Interviewer: The target is a bacterial RNase H type-1 domain-containing protein.

Target sequence: MNYQEIIINTDGGARGNPGPAAVGIVISGKKEDSDYLFEHSETIGDQTNNTAEYKAVIIALQLIGKKDLTTETLTFILDSELIVRQILGKYRVKETHLQSLVKEVHLLIKELKDKNLLKAINFRHVRRHENKRADQLVNQALDSLK

Starting minibinder: MLSDLYSDEELERLFAAQGEEAQRLYREMREAFGDDPEAQEVLLGFVFRAENMPEASEEERAERVRELREDLERFRRR

The predicted pose of the binder on its target:
């Protein structure tokens, strides 16, 4: 394993619900003698806020795979308790399109584990002010539209 | 959703690895509520946490099994 822990802060948001939406992603990791930091943002068309939150997680998982990042533990930090609990299987997902997004999250995680890129994954929620950089990246992407 | 991610054989193995009670609860849930989307979601959540948190304490594992038992009882009372 290259890293002991990689932390991913994600945020997704829309201007309107639905409306123009974007994701913000911060990937950070610590090794004994080096640090890793990668930031990503992109617009994702018109989406609801919840869809944007899920797509941020999906895109972050895809980035881990594309960059071939290897870690013992992958920790996601979101400011949405609902999304965290839905991914962990502690809240029922009633909407069909959100069910598809949860399935994609779980599939991507299984693929990363099958490739031995991670052993464990955690999802945590935090207060919004503790996730500021990801939020800033969302706003930067949305501002680029106008 | 559950069948798109895991085969029946994988699920049987994964629940058996969590102990005899977990395996029994899985089989009861599948037999009585196998086509129920909510039951499938509960089983997926259990498997997801068990597979991704393999170093869980005995206390944490017992809590997962207790939650599954409570879910099965809830489905039976519907």
């Amino acid at each position: 394993m290259n890293y002991q822990e990689i932390i991913i802060n994600t945020d997704g948001g829309a201007r309107g619900n639905p409306g123009p939406a974007a994701v913000g992603i911060v990937i950070s990791g610590k090794k004994e003698d080096s640090d890793y930091l990668f930031e990503h943002s992109e617009t994702i068309g018109d989406q609801t806020n919840n869809t944007a939150e899920y797509k941020a997680v999906i895109i972050a998982l895809q980035l881990i795979g594309k960059k071939d990042l290897t870690t013992e533990t992958l920790t996601f930090i979101l400011d949405s308790e609902l999304i965290v609990r839905q991914i962990l299987g502690k809240y029922r997902v009633k909407e069909t399109h959100l069910q598809s997004l949860v399935k994609e999250v779980h599939l991507l995680i299984k693929e990363l584990k099958d490739k031995n890129l991670l052993k464990a994954i955690n999802f945590r929620h935090v207060r919004r002010h503790e996730n500021k950089r990801a939020d800033q990246l969302v706003n930067q992407a949305l501002d680029s539209l106008k | 959703m559950l069948s798109d991610l895991y085969s029946d054989e994988e699920l049987e193995r994964l629940f058996a690895a969590q102990g005899e009670e977990a395996q029994r609860l899985y089989r009861e849930m599948r037999e009585a509520f196998g086509d129920d989307p909510e039951a499938q979601e509960v089983l997926l959540g259990f498997v997801f946490r068990a597979e991704n948190m393999p170093e869980a304490s005995e206390e944490e594992r017992a809590e997962r099994v207790r939650e599954l038992r409570e879910d099965l009882e809830r489905f039976r009372r519907r």

Designer: Every structure and outcome here is a computed prediction, plausible but untested by experiment.

Interviewer: The first round is E41W. The binder's Glu41, in helix 3, rests against the target's Arg92 and hydrogen-bonds to the backbone of Val93. Does this replacement make a better binder?

Designer: Yes, a better one is predicted, and it becomes the running best. Trp41 gives up that hydrogen bond but lies against the target's Arg92, Val93 and Val102. Its broad ring probably covers these valines better than a charged glutamate can.

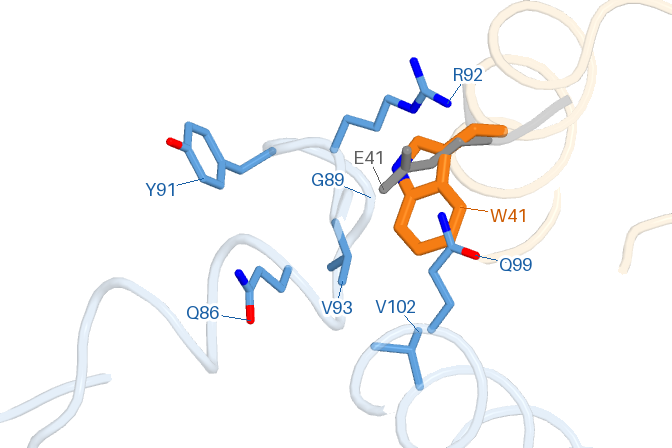
E41W near the target's Arg92, Val93 and Val102, with the old side chain gray, the new one orange and target residues blue. Only one of the repeated predictions is pictured each time, with dashes for its possible hydrogen bonds; the description keeps to bonds found in a majority of the models.

Interviewer: The binder's Glu38, in the same helix, also touches the target's Arg92. Should I prioritize E38D?

Designer: There's no particular reason to; predicted binding is about the same, so the running best stays. Asp38 keeps the contact and forms a salt bridge with Arg92, but either acid seems to suit that positive neighbor.

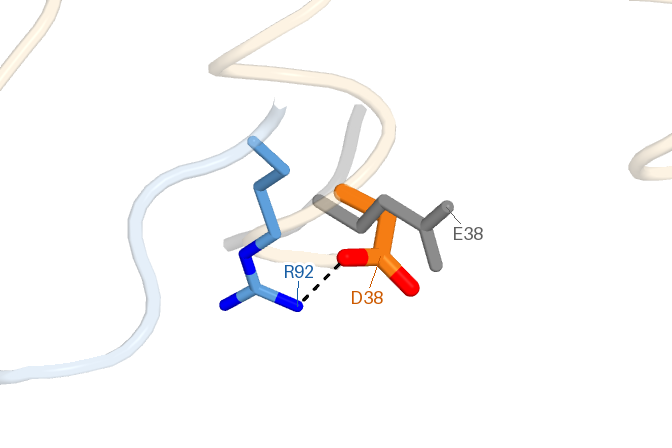
E38D beside the target's Arg92.

Interviewer: Next is L5G+E38A. The binder's Leu5, in the opening loop, sits against the target's His106 and Leu107, while Glu38 meets the target's Arg92. Tell me whether the pair affects binding.

Designer: It seems to: predicted binding weakens, and the pair is dropped. Gly5 trades its packing for a backbone hydrogen bond to the target's Lys110, and Ala38 makes no lasting contact. Either loss could be responsible.

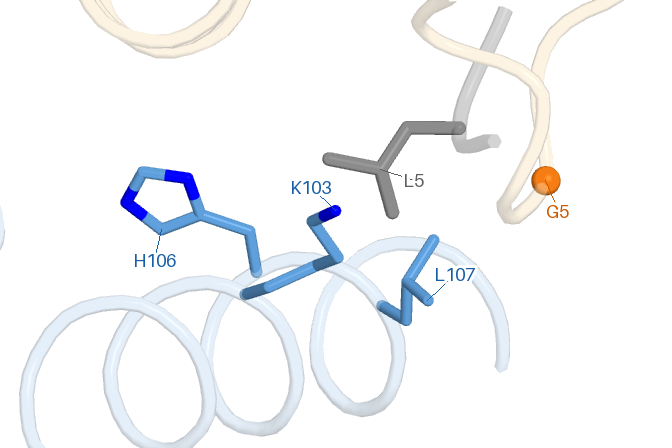
L5G near the target's Lys103, His106 and Leu107.

Interviewer: In helix 3, the binder's Phe46 has no stable target contact, while Phe48 nestles among the target's Ile87, Leu88, His106 and Ile109. Classify F46Y+F48M as affinity-enhancing, affinity-reducing or neutral.

Designer: Affinity-reducing in the model, so it isn't kept. Tyr46 stays off the target. Met48 retains His106 and Ile109 and reaches the target's Phe123, but loses Ile87 and Leu88. A flexible chain may fill this largely hydrophobic patch less well than a ring, though Tyr46 could contribute too.

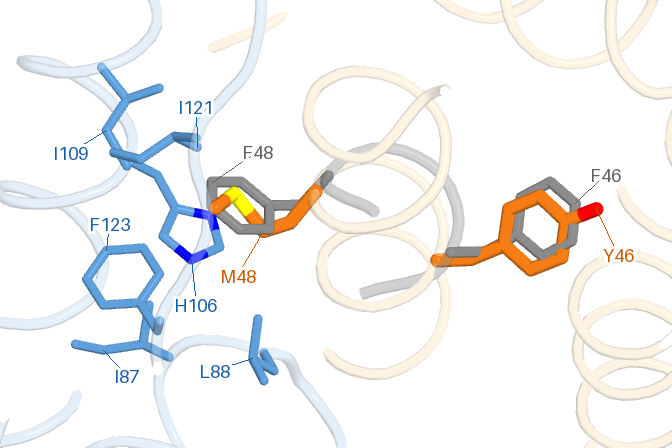
F46Y+F48M, with target residues including Ile87, Leu88, His106, Ile109 and Phe123.

Interviewer: The binder's Tyr6, in the opening loop, leans on the target's Lys110. Does Y6W make a better binder?

Designer: No, it's predicted to be much the same, and Tyr6 stays. Trp6 also leans on Lys110, suggesting that either ring can cover the lysine's hydrocarbon stem. Elsewhere, the binder's Glu10 loses its salt bridge to Lys110, and Trp41 its contact with the target's Arg92.

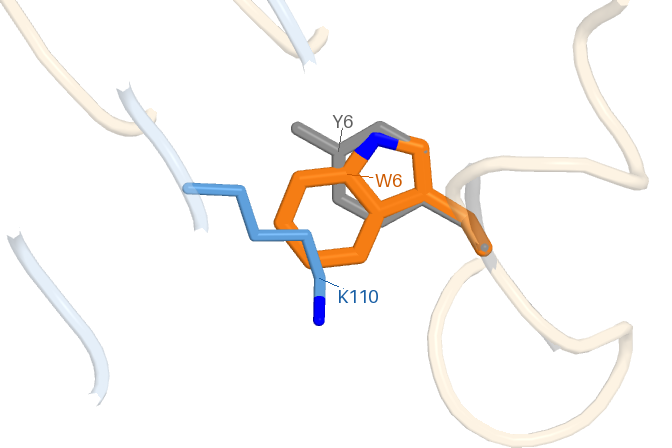
Y6W beside the target's Lys110.

Interviewer: Now L5G alone, at the binder leucine touching the target's His106 and Leu107. Should I prioritize it?

Designer: No, deprioritize it; predicted binding falls, so Leu5 stays. Gly5 again makes only a backbone hydrogen bond to the target's Lys110, and the binder's Met1 lets go of the target's Lys103. This replacement is costly even without E38A, probably because glycine removes a hydrophobic anchor and loosens the loop.

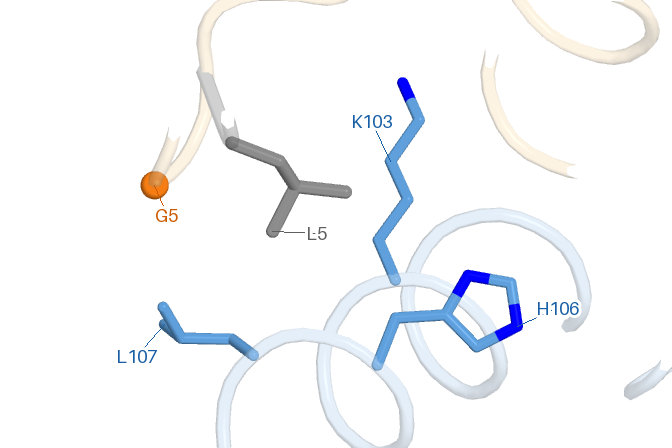
L5G with the target's Lys103, His106 and Leu107.

Interviewer: The binder's Arg49, in helix 3, hydrogen-bonds to the backbone of the target's Leu88 and Gly89 and touches Lys90. Met53, in the binder's following loop, meets that same Leu88. Tell me whether R49Y+M53F affects binding.

Designer: It seems to: modelled binding weakens, and neither is kept. Phe53 still meets Leu88, but Tyr49 has no persistent contact, and the binder's Asn52 loses a backbone hydrogen bond with the target's Ile121. Arginine's long reach to backbone oxygens may be what's missing, though the replacements aren't separated.

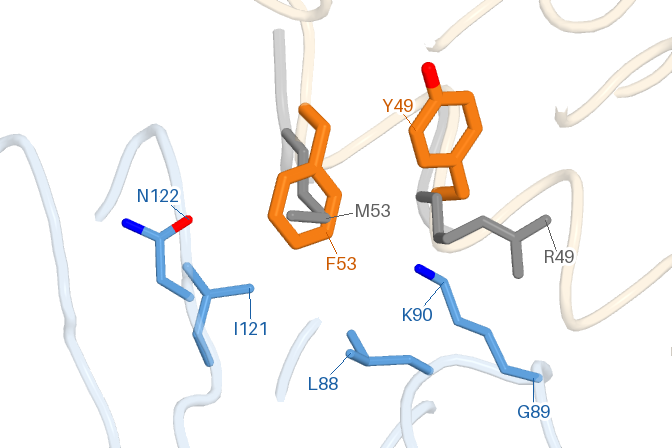
R49Y+M53F near the target's Leu88, Gly89, Lys90 and Ile121.

Interviewer: The binder's Trp41 covers the target's Arg92, Val93 and Val102, and Phe48 covers the target's Ile87, Leu88, His106 and Ile109. How would you classify W41E+F48L?

Designer: Strongly affinity-reducing, by prediction, and it's discarded. The model can't place the binder reliably, so there are no new contacts to describe. Undoing the first round's gain while shrinking residue 48 plausibly weakens two anchors at once.

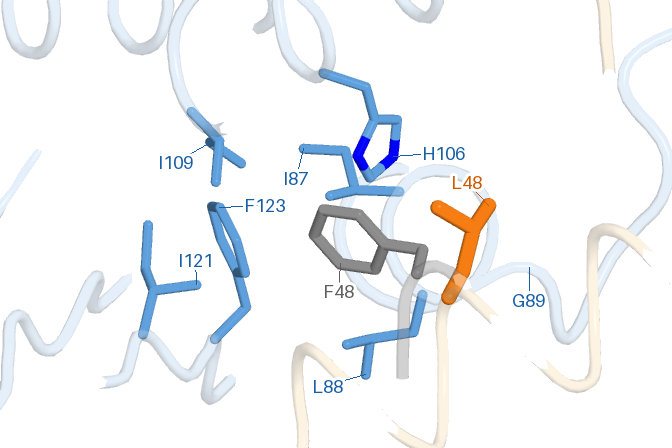
F48L with target residues including Ile87, Leu88, His106 and Ile109.

Interviewer: The binder's Asp4, in the opening loop, touches the target's Lys103 and forms a salt bridge with it. Glu38 rests on the target's Arg92. Does D4E+E38D make a better binder?

Designer: Yes, in the prediction, and both enter the running best. Glu4 keeps both interactions with Lys103, and Asp38 forms a salt bridge with Arg92. E38D alone was neutral, which hints that glutamate's extra reach at position 4 helps, but the gain may need both.

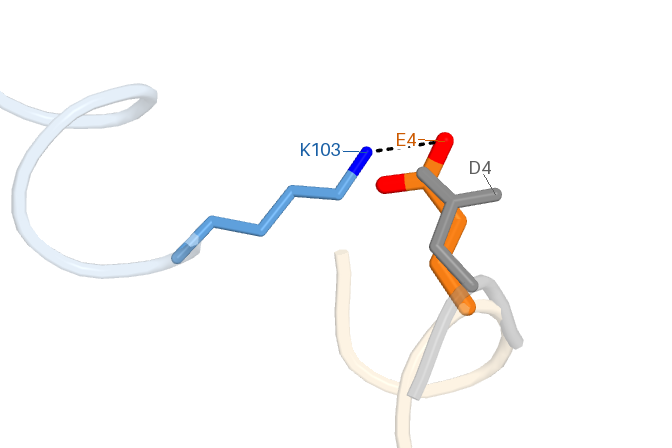
D4E beside the target's Lys103.

Interviewer: The binder's Leu5 lies on the target's His106 and Leu107, and Phe48 on the patch around the target's Leu88 and Ile109. Should I prioritize L5R+F48Y?

Designer: No; predicted binding falls sharply, so it's set aside. No trustworthy bound arrangement emerges. Arg5 would bring positive charge to a lysine-rich helix, and Tyr48 a hydroxyl to a greasy patch. Either could be the trouble.

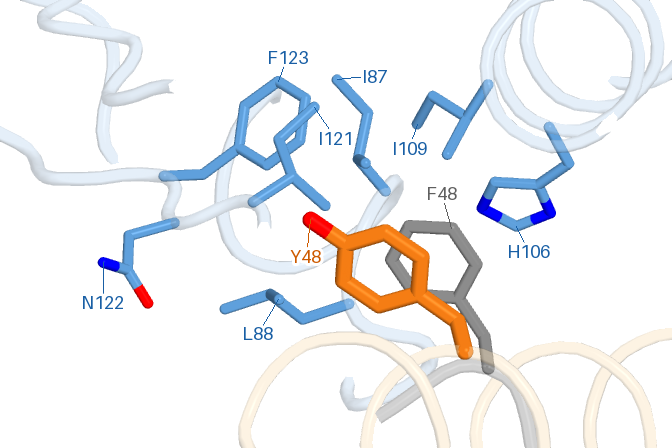
F48Y with target residues including Ile87, Leu88, Ile109 and Phe123.

Interviewer: The binder's Val47, in helix 3, makes no sustained contact with the target. Tell me whether V47A affects binding.

Designer: It seems to: computed binding improves, giving a new running best. Ala47 doesn't touch the target either. However, the binder's Met1 reaches the target's Val102, Leu5 gains a backbone hydrogen bond to the target's Lys110, and Glu51 forms a salt bridge with that lysine. The binder's Phe48 loses the target's Leu88. Alanine is small and favors helices, so it may let the binder settle differently.

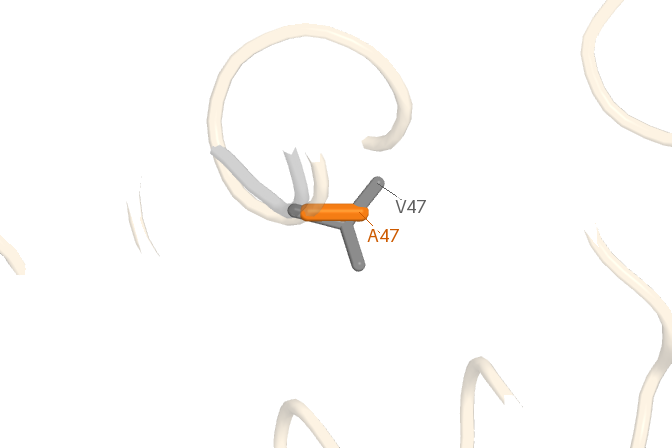
V47A, with no target residue close enough to be drawn.

Interviewer: The binder's Asp71 and Phe75, in helix 4, also lack regular target contacts. Classify D71N+F75L.

Designer: It's predicted to be affinity-enhancing, and both join the running best. Neither new residue engages the target, although the binder's Phe48 regains the target's Leu88. The effect is presumably indirect; the contacts don't reveal how it arises or which replacement matters.

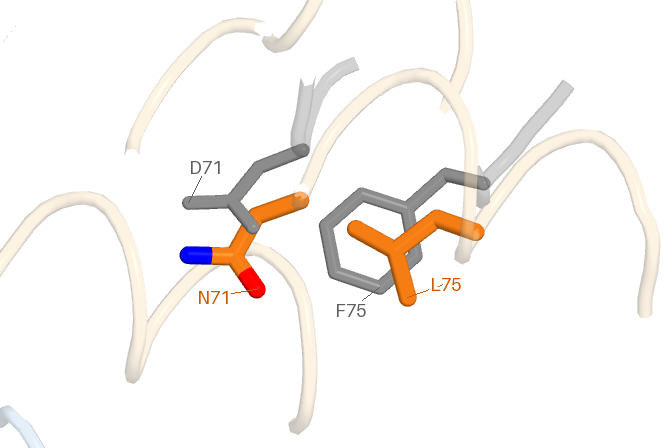
D71N+F75L, with no target residue near enough to show.

Interviewer: Back to the binder's Met53, against the target's Leu88. Does M53L make a better binder?

Designer: No, the prediction is about level, so Met53 stays. Leu53 keeps that contact, apparently serving as a similar hydrophobic partner. The binder's Pro54 gains contact with the target's Asn122, while Asn52 stops packing against the target's Ile121.

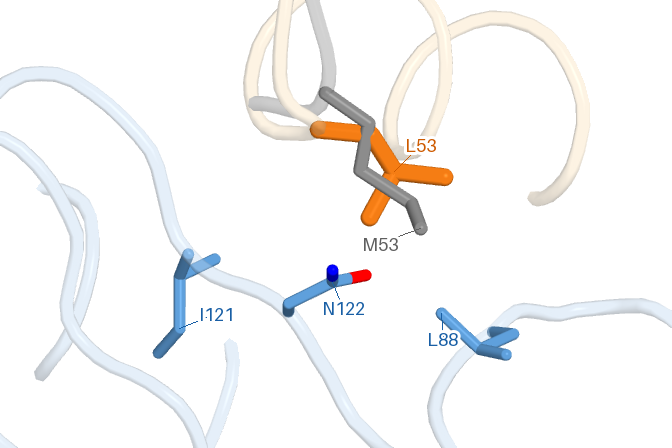
M53L near the target's Leu88, Ile121 and Asn122.

Interviewer: The binder's Glu4 lies against the target's Lys103 in a salt bridge. Should I prioritize E4K?

Designer: No, binding is expected to fall, and Glu4 stays. Lys4 holds no contact, probably because the two positive charges repel. Nearby, the binder's Met1 and Tyr6 lose the target's Val102 and Lys110, respectively.

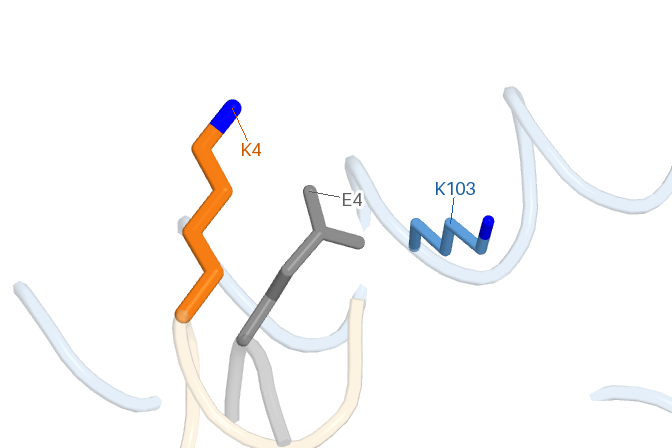
E4K with the target's Lys103.

Interviewer: The binder's Tyr6 rests on the target's Lys110. Glu51, in the binder's helix 3, forms a salt bridge with that lysine and a backbone hydrogen bond to the target's Lys113. Tell me whether Y6L+E51Q affects binding.

Designer: It seems to: predicted binding weakens greatly, so the running best stands. Leu6 falls out of contact, and neutral Gln51 keeps only the backbone bond. The binder's Leu5 also loses its hydrogen bond to Lys110. Stripping several partners from one lysine probably explains the drop, though I can't divide it between the replacements.

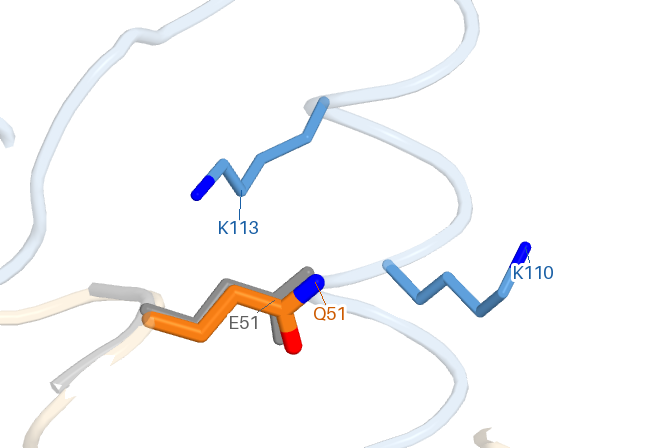
E51Q near the target's Lys110 and Lys113.

Interviewer: And E4M, at the binder glutamate paired with the target's Lys103: how would you classify it?

Designer: Affinity-reducing in the model, so it isn't carried forward. Met4 touches Lys103 but can't form a salt bridge, and the binder's Leu5 loses its backbone bond to the target's Lys110. Taken with E4K, this suggests that position 4 needs negative charge as well as length.

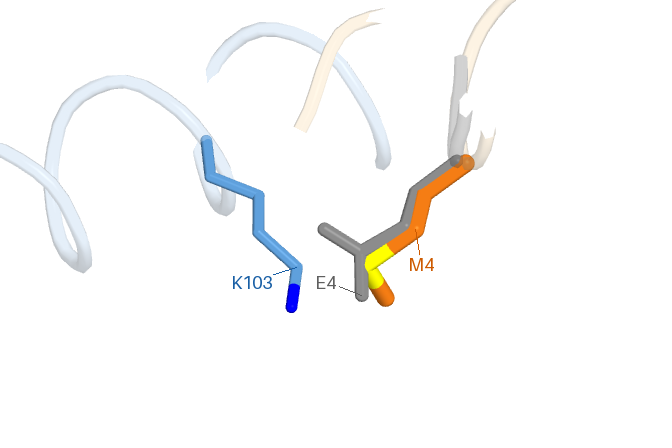
E4M beside the target's Lys103.

Interviewer: Which design comes out best overall?

Designer: The one carrying D4E+E38D+E41W+V47A+D71N+F75L. It's predicted to bind far better than the start, with a confidently modelled interface.

Its sequence is: MLSELYSDEELERLFAAQGEEAQRLYREMREAFGDDPDAQWVLLGFAFRAENMPEASEEERAERVRELRENLERLRRR

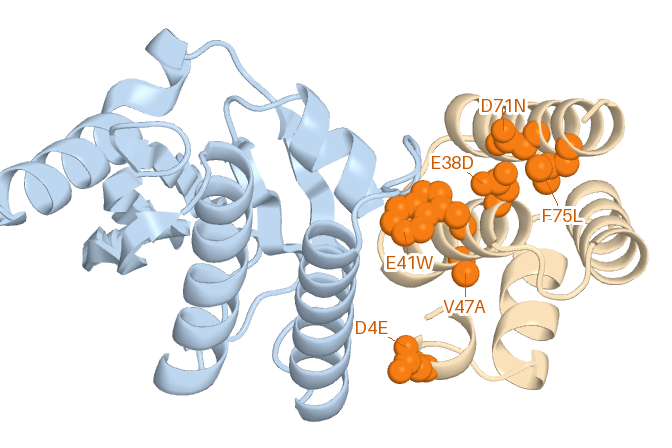
The whole final complex, with the target pale blue, the binder pale orange and side chains that differ from the start as orange spheres.

Interviewer: What does this target want from a binder?

Designer: The predictions favor hydrophobic anchors flanked by acids. The binder's Trp41 covers the target's Arg92, Val93 and Val102; Phe48 covers Leu88, His106 and Ile109; and Leu5 covers His106 and Leu107. Around them, the binder's Glu4 pairs with the target's Lys103, either acid at 38 with Arg92, and Glu10 and Glu51 with Lys110.

The models also favor an aromatic ring at binder position 6, methionine or leucine at 53, and arginine at 49 to reach the target's backbone. Away from the interface, they prefer Ala47 and the Asn71 and Leu75 pair.

They argue against glycine at binder position 5 and against losing the negative charge at 4. Be wary of replacing Phe48 or Arg49, or of removing Tyr6 and Glu51 together, though that evidence comes only from paired replacements.